Replacements in a nanobody against a Maricaulis STAS/SEC14 domain-containing protein

The target, a STAS/SEC14 domain-containing protein from Maricaulis: MPVILEAGSPASLLLVRFSGTLAPDGAAEDLARISEESAGYSALLADWREAEIALSTIEFMSLTDDWFRMPAARLKAAHIFHAERHKDQAMLFQTKGFLVGGQFRVFSEYGEARSWLDAWTGPRA

The starting nanobody, numbered sequentially like the target: QVQLQESGGGLVQAGGSLRLSCAVSGITISNFFMYWYRQAPGKQRELVAIILTSGTPDYADSAKGRFTISRDNTKNTVYLQMDNLKPEDTAVYYCNAGNFVGPYWGQGTQVTVSS

Computed backbone of the complex, before any changes:
């Protein structure tokens, strides 16, 4: 699956854009590459809107479990899902993240995701 | 305010059946994905079944063919029908409601399957 990785503004932000099909056979490898590349960054913005998620409900939940076990999941992260095509995946992802207590949030709009990332100053406690 | 109350657990012989219920108040479950998790002593909590807002269910491999999740939005209640129970199914079963606002958990109900 094509995954585009680039430094954002500020350079401590990793931008991740998914395009193409996320399928069971390649998904874990794609996530492992993102986690490896996330070293040296303090925040992550992942844009899923152009992805076709070709996973069952349980397959997608298993993939999100794998993600939340990776080092990259400890970064402050905004995840952007398509409002209609990914409604179920966005809700599944958010629910799993609540269970593990990650520093993340799910959005359907780039501007809202970016505003949240830019406004967040870190945990006070 | 929000309360998820599981019931229907107990002691059952292997091969038997139980039906768990999760009565929910303080939220309307029609807007939530509903989950059953279980946790055996010394093990991590694991997903058993999910039912989406559409009514579409999905199951962990350990539950497929034996367990059935369902929802009754008019009673604000979720069910887990468990058939052909095995000693390995012994665990505390938790109801969970999830959406973008938050997860809500029940207190759990014990299921014990004797050989």
């Amino acid at each position: 699956m094509p995954v585009i990785l680039e430094a954002g503004s500020p350079a401590s932000l990793l931008l991740v854009r998914f395009s193409g099909t996320l399928a069971p056979d390649g998904a874990a490898e794609d996530l492992a590459r993102i986690s490896e590349e996330s070293a040296g960054y303090s925040a992550l913005l992942a844009d899923w809107r152009e992805a076709e998620i070709a996973l069952s409900t349980i397959e997608f939940m298993s993939l999100t479990d794998d993600w939340f076990r990776m080092p990259a999941a400890r970064l402050k992260a905004a995840h952007i899902f398509h409002a209609e095509r990914h409604k179920d995946q966005a809700m599944l992802f958010q629910t799993k993240g609540f269970l593990v207590g990650g520093q993340f949030r799910v959005f359907s709009e780039y501007g809202e995701a970016r505003s949240w990332l830019d406004a967040w100053t870190g945990p006070r406690a | 305010q929000v309360q998820l109350q599981e019931s229907g657990g107990g002691l059952v012989q292997a091969g038997g059946s139980l039906r768990l219920s999760c009565a929910v108040s303080g939220i309307t479950i029609s807007n939530f994905f509903m989950y059953w998790y279980r946790q055996a002593p010394g093990k991590q909590r694991e997903l058993v079944a999910i039912i989406l807002t559409s009514g579409t269910p999905d199951y962990a491999d350990s539950a497929k063919g034996r367990f059935t999740i369902s929802r009754d939005n008019t009673k604000n209640t979720v069910y887990l029908q468990m058939d052909n129970l095995k000693p390995e199914d012994t665990a505390v079963y938790y109801c969970n409601a999830g959406n973008f606002v938050g997860p809500y958990w029940g207190q759990g109900t014990q299921v014990t399957v004797s050989s």

Nothing here was measured; every structure and every effect on binding is a prediction.

1. The predicted grip of the N99F+V101L+G102N variant on the target loosened relative to the starting design, the first parent. In the binder's CDR3, Asn99 had rested against target Met91, while Val101 and Gly102 grazed target Phe98. The variant could not be placed reliably. All three replacements added bulk and may have crowded the loop, but none could be singled out.

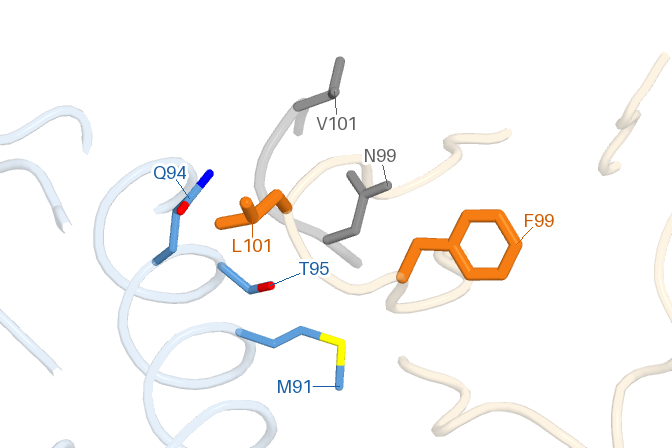
N99F and V101L near target Met91, Gln94 and Thr95, with old side chains in gray, new ones in orange and target residues in blue. These views use one predicted model apiece and draw its polar contacts as dashes; the text counts only contacts that most of the models share.

2. With L52D, the binder was predicted to bind less tightly. Leu52, in CDR2, had lightly touched target Thr57 and Asp88, and the variant had no dependable binding mode. A carboxylate so close to Asp88 would plausibly be repelled.

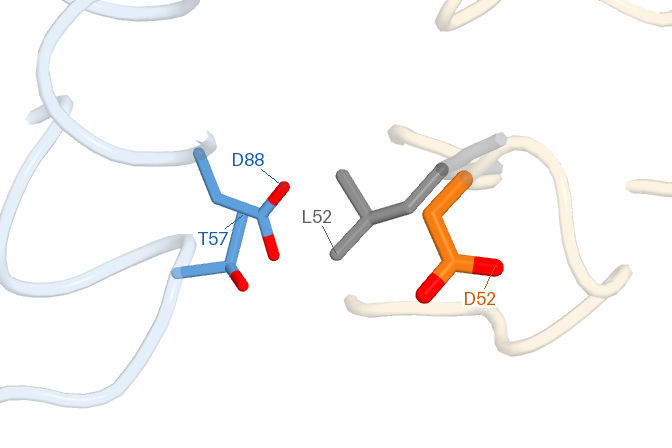
L52D with target Thr57 and Asp88.

3. Once Y59V+N96T+V101E was made, the modelled interaction was strengthened, and this became the parent. Binder position 59, in CDR2, still only brushed target Ile58. In CDR3, position 96 still had no persistent contact, and Glu101 grazed target Phe98 as valine had. The binder's Tyr35 actually lost its contact with target Met61, so the contacts did not explain the gain.

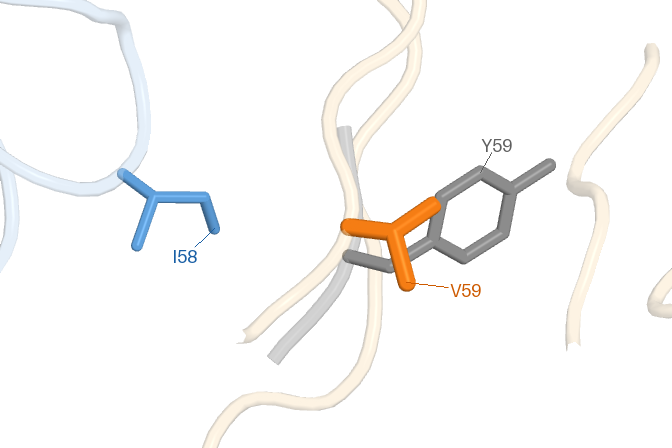
Y59V with target Ile58.

4. F33W+D58F+P103V was evaluated for binding, and the prediction was strongly unfavorable. In the parent, Phe33 of CDR1 lay against target Asp88, Met91 and Leu92, and Pro103 of CDR3 against target Phe98 and Leu99. Asp58 of CDR2 hydrogen-bonded to the backbone of target Thr57 and Ile58. No trustworthy complex emerged with all three sites changed, so the damage could not be apportioned.

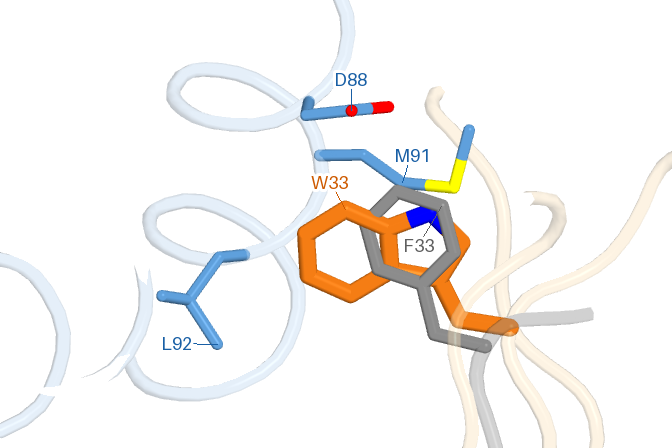
F33W with target Asp88, Met91 and Leu92.

5. Variant F33S+L52F+P103G showed essentially no change in predicted affinity, so the parent stayed. Binder Ser33 kept only target Met91, but Phe52 spread from target Asp88 onto Thr57, Met91 and Leu92, apparently covering the surface the old ring had vacated. Binder Gly103 made only faint contact with target Phe98 and Leu99.

In the framework, the binder's Gln44 reached target Arg69, and Trp105 gained a hydrogen bond to the backbone of target Leu99. Meanwhile binder Asp58 lost its bond to target Thr57, and binder Asn99 left target Met91. Gains and losses seem to have cancelled.

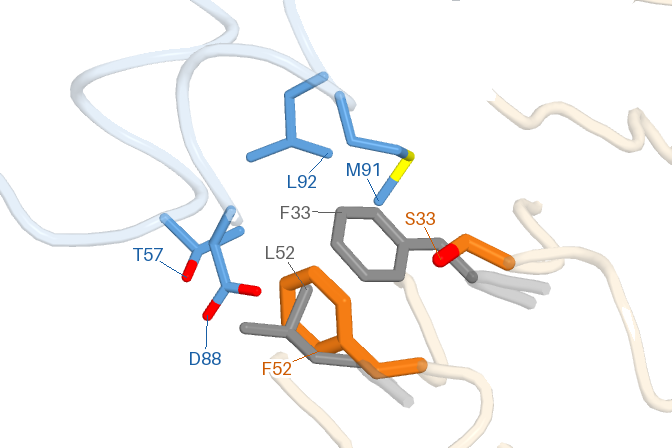
L52F and F33S with target Thr57, Asp88, Met91 and Leu92.

6. T53R+V59N+N99D came out as a large predicted impairment. In CDR2, Thr53 and Val59 had only skimmed target Met91 and Ile58, respectively. Binder Asn99 had leaned on target Met91 and hydrogen-bonded through its backbone to target Thr95. The variant's position on the target was unresolved. New charges near the methionine might have been costly, though no replacement was isolated here.

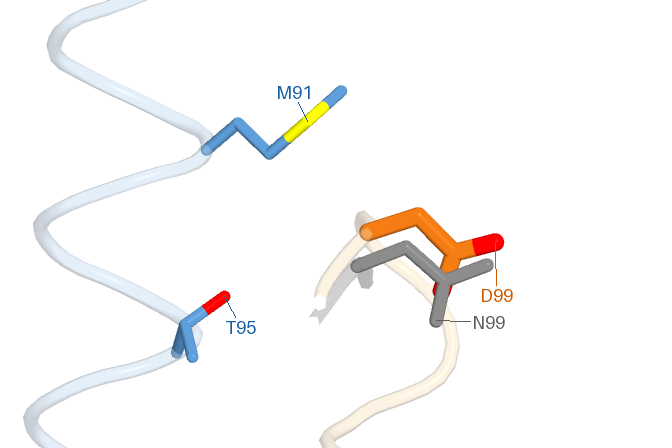
N99D with target Met91 and Thr95.

7. The computed grip of the N31M+F33W+F100I variant loosened sharply, and no convincing complex formed. Asn31 of CDR1 had been marginal, just reaching target Met91, but binder Phe33 and Phe100 flanked that methionine, with Phe100 of CDR3 also covering target Ala90 and Gln94. Tryptophan may have been too large at 33, or isoleucine a poor substitute for a flat ring at 100.

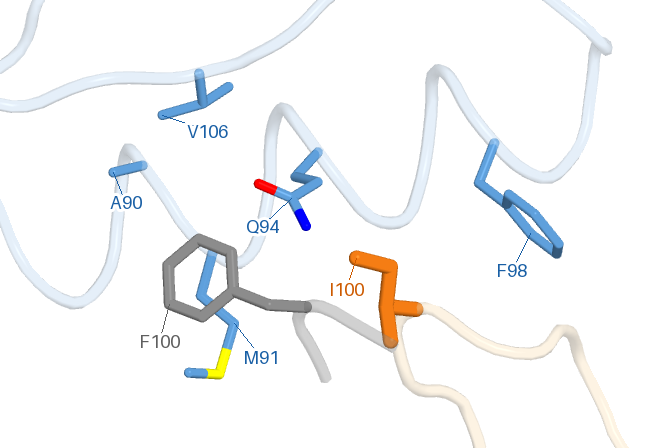
F100I with target Ala90, Met91, Gln94, Phe98 and Val106.

8. With Y35P+L52S+V59P, the binder was expected to bind less tightly, and it shifted on the target. Tyr35, in CDR1, had contacted target Leu92 and Thr95, whereas proline held no lasting contact. Binder Ser52 and Thr53 formed hydrogen bonds to target Asp88, and Pro59 still grazed target Ile58.

Binder Phe33 picked up target Thr57, and binder Ile50 picked up target Ile58. However, CDR3 lost ground: Asn99 let go of target Met91 and Thr95, and Phe100 of target Ala90. The new polar bonds apparently could not repay the lost packing, and the prolines may also have strained the binder's strands.

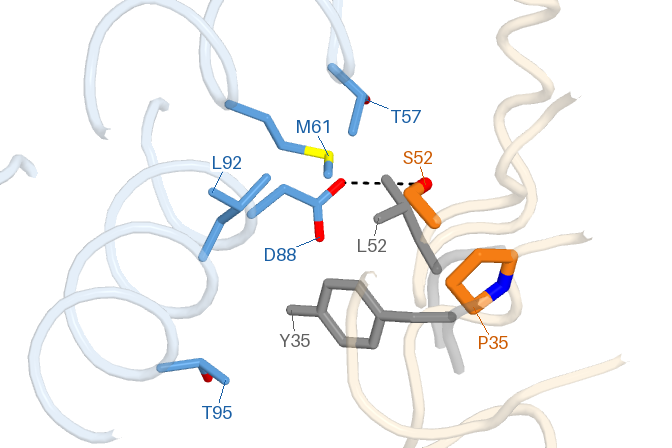
L52S and Y35P with target Thr57, Met61, Asp88, Leu92 and Thr95.

9. Once D58Y+V59W+N99Y was made, the predicted interaction was badly undermined. Large aromatics took the place of binder Asp58, with its hydrogen bonds to the target backbone, Val59 beside target Ile58, and Asn99 against target Met91. The variant found no reliable placement. Lost hydrogen bonding and crowding were both plausible causes.

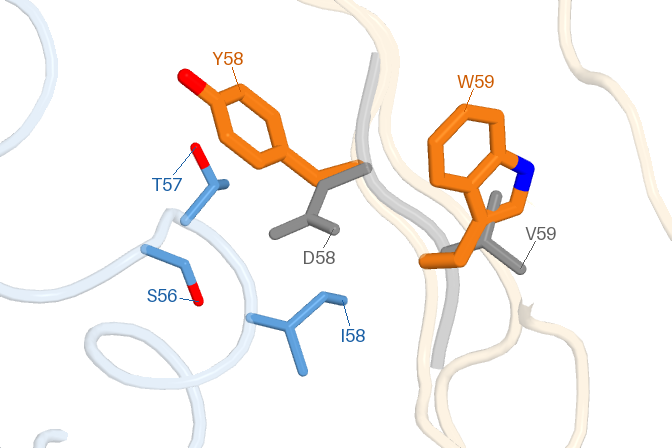
D58Y and V59W, with the variant laid onto the parent's pose, near target Ser56, Thr57 and Ile58.

10. D58F was evaluated alone, and the computed call was strongly unfavorable, with no credible bound arrangement. Target Thr57 and Ile58 sit at the start of a helix, where backbone NH groups lack partners within the helix. The binder's aspartate probably capped them, which phenylalanine cannot do. This replacement could by itself account for round 4.

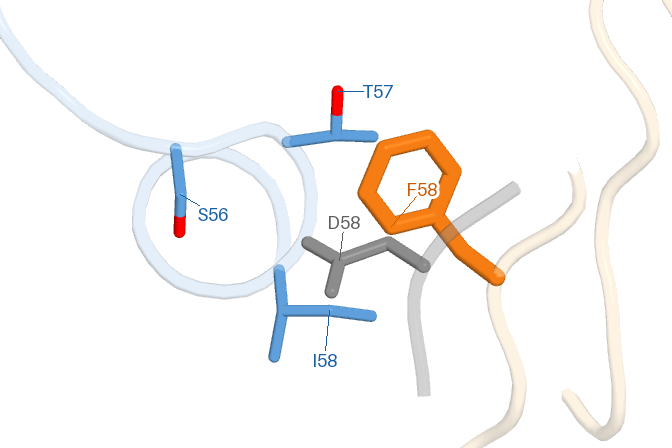
D58F with target Ser56, Thr57 and Ile58.

11. Variant D58Y showed a large loss in predicted affinity and likewise could not be positioned with confidence. Tyrosine can hydrogen-bond, but its hydroxyl is uncharged and sits at the far end of a ring. It presumably could not reproduce the aspartate's close approach to the backbone of target Thr57 and Ile58, which would be enough to explain round 9.

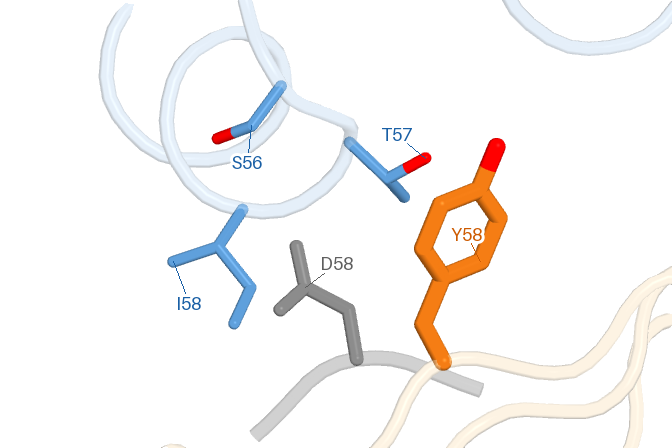
D58Y with target Ser56, Thr57 and Ile58.

12. I50Q+L52R+D58W was a severe predicted impairment, and the binding mode became uncertain. These CDR2 replacements altered Ile50 against target Thr57, Leu52 against target Asp88, and the hydrogen-bonding Asp58. Arginine might in principle pair with Asp88, but another aromatic at binder position 58 probably masked whatever the other replacements did.

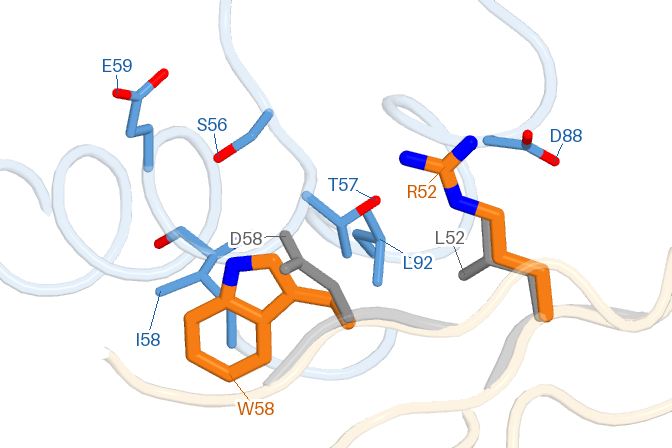
D58W and L52R, with the variant laid onto the parent's pose, near target Ser56, Thr57, Ile58, Glu59, Asp88 and Leu92.

13. The modelled grip of the F33D+Y35L+E101K variant loosened greatly, leaving no well-defined complex. Binder Phe33 gave way to a negative charge where it had met target Asp88, Met91 and Leu92. The binder also lost the Tyr35 ring over target Leu92 and Thr95, and reversed a charge near target Phe98. Repulsion from Asp88 would echo round 2, but was not tested separately.

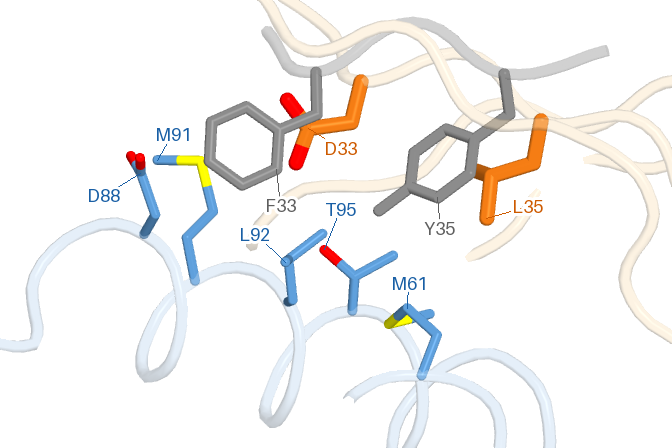
F33D and Y35L with target Met61, Asp88, Met91, Leu92 and Thr95.

14. With G102A, the binder was predicted to bind more tightly, and the variant became the parent. This CDR3 position just skimmed target Phe98 both before and after, so no new contact explained the result. Alanine restricts the backbone more than glycine and may have steadied the loop, while being smaller than the asparagine tried in round 1.

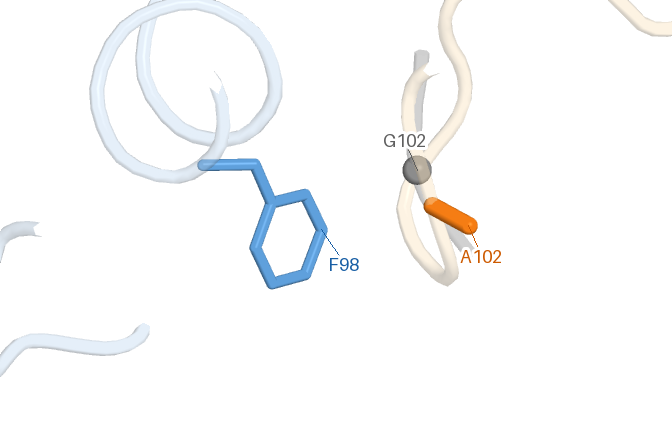
G102A with target Phe98.

15. Once F33H was made, the computed interaction was greatly strengthened, and the replacement was carried forward. Binder His33 kept phenylalanine's contacts with target Asp88, Met91 and Leu92 and added a hydrogen bond to the Asp88 backbone. Binder Leu52 also reached target Leu92. The site seems to suit a compact ring that can donate a hydrogen bond. Serine and aspartate lack the ring, and tryptophan is much bulkier, though those were only tried in combinations.

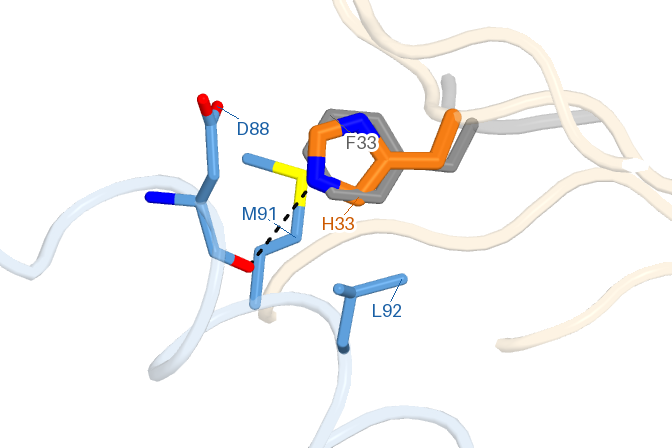
F33H with target Asp88, Met91 and Leu92.

16. I50V+V59Y+P103A was evaluated, and the prediction was favorable, making it the new parent. Binder Ile50 had contacted target Thr57 and Leu92; the shorter valine met target Met61 instead, and binder Tyr35 regained Met61 too. The restored Tyr59 still only brushed target Ile58, and binder Ala103 kept proline's contacts with target Phe98 and Leu99.

Binder Leu52 lost target Leu92, and binder Asn99 lost its backbone bond to target Thr95. Better packing around Met61 may have outweighed these losses, but the credit belongs to the set.

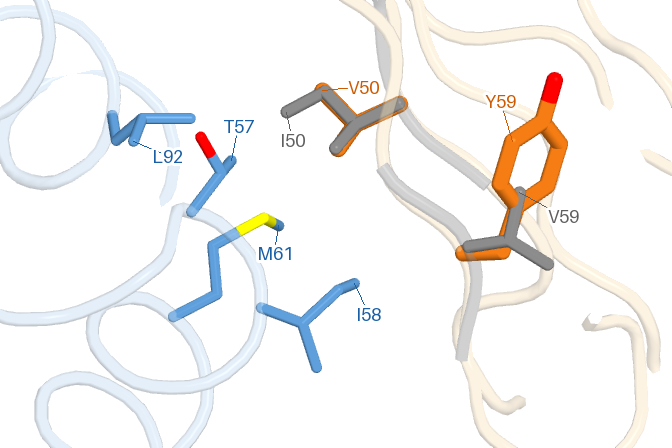
I50V and V59Y with target Thr57, Ile58, Met61 and Leu92.

17. Variant N99D showed no real change in predicted affinity, and the parent was retained. The similarly shaped aspartate rested on target Met91 as asparagine had, and binder Glu101 gained a salt bridge to target Arg105 without evident benefit. Aspartate was therefore tolerated here, suggesting that round 6 suffered from its other replacements or its different parent.

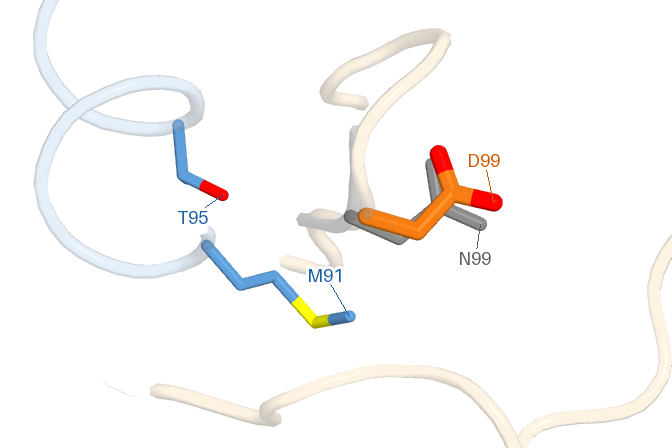
N99D with target Met91 and Thr95.

The best design was the round 16 variant, with a confidently modelled interface and much stronger predicted binding than the start. It carried F33H+I50V+N96T+V101E+G102A+P103A, position 59 having returned to tyrosine.

Its sequence: QVQLQESGGGLVQAGGSLRLSCAVSGITISNFHMYWYRQAPGKQRELVAVILTSGTPDYADSAKGRFTISRDNTKNTVYLQMDNLKPEDTAVYYCTAGNFEAAYWGQGTQVTVSS

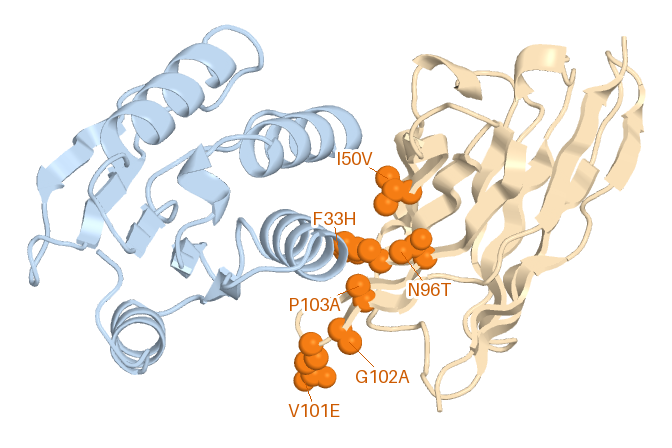
The whole final complex, with the target in pale blue, the binder in pale orange and side chains that differ from the start as orange spheres.

The predictions favor a binder that covers a largely hydrophobic, helical surface and secures it with hydrogen bonds to the target's backbone. The clearest preferences are for aspartate at binder position 58, against target Thr57 and Ile58, and histidine at 33, bonding to target Asp88 while lying against Met91 and Leu92.

Around these, the favored binder keeps Tyr35 over target Met61, Leu92 and Thr95, framework Leu47 on target Ile58 and Met61, and a small aliphatic residue at 50, also on Met61. Its Phe100 covers target Ala90, Met91 and Val106, while its Thr96, Ala103 and Trp105 gather around target Leu99. The predictions also favor alanine over glycine at binder position 102, and accept asparagine or aspartate at 99.

They argue most clearly against aromatics at binder position 58 and aspartate at 52, beside target Asp88. Tryptophan or aspartate at 33, loss of the ring at 35 or 100, and aromatics at 99 also look risky, although that evidence comes only from combined replacements.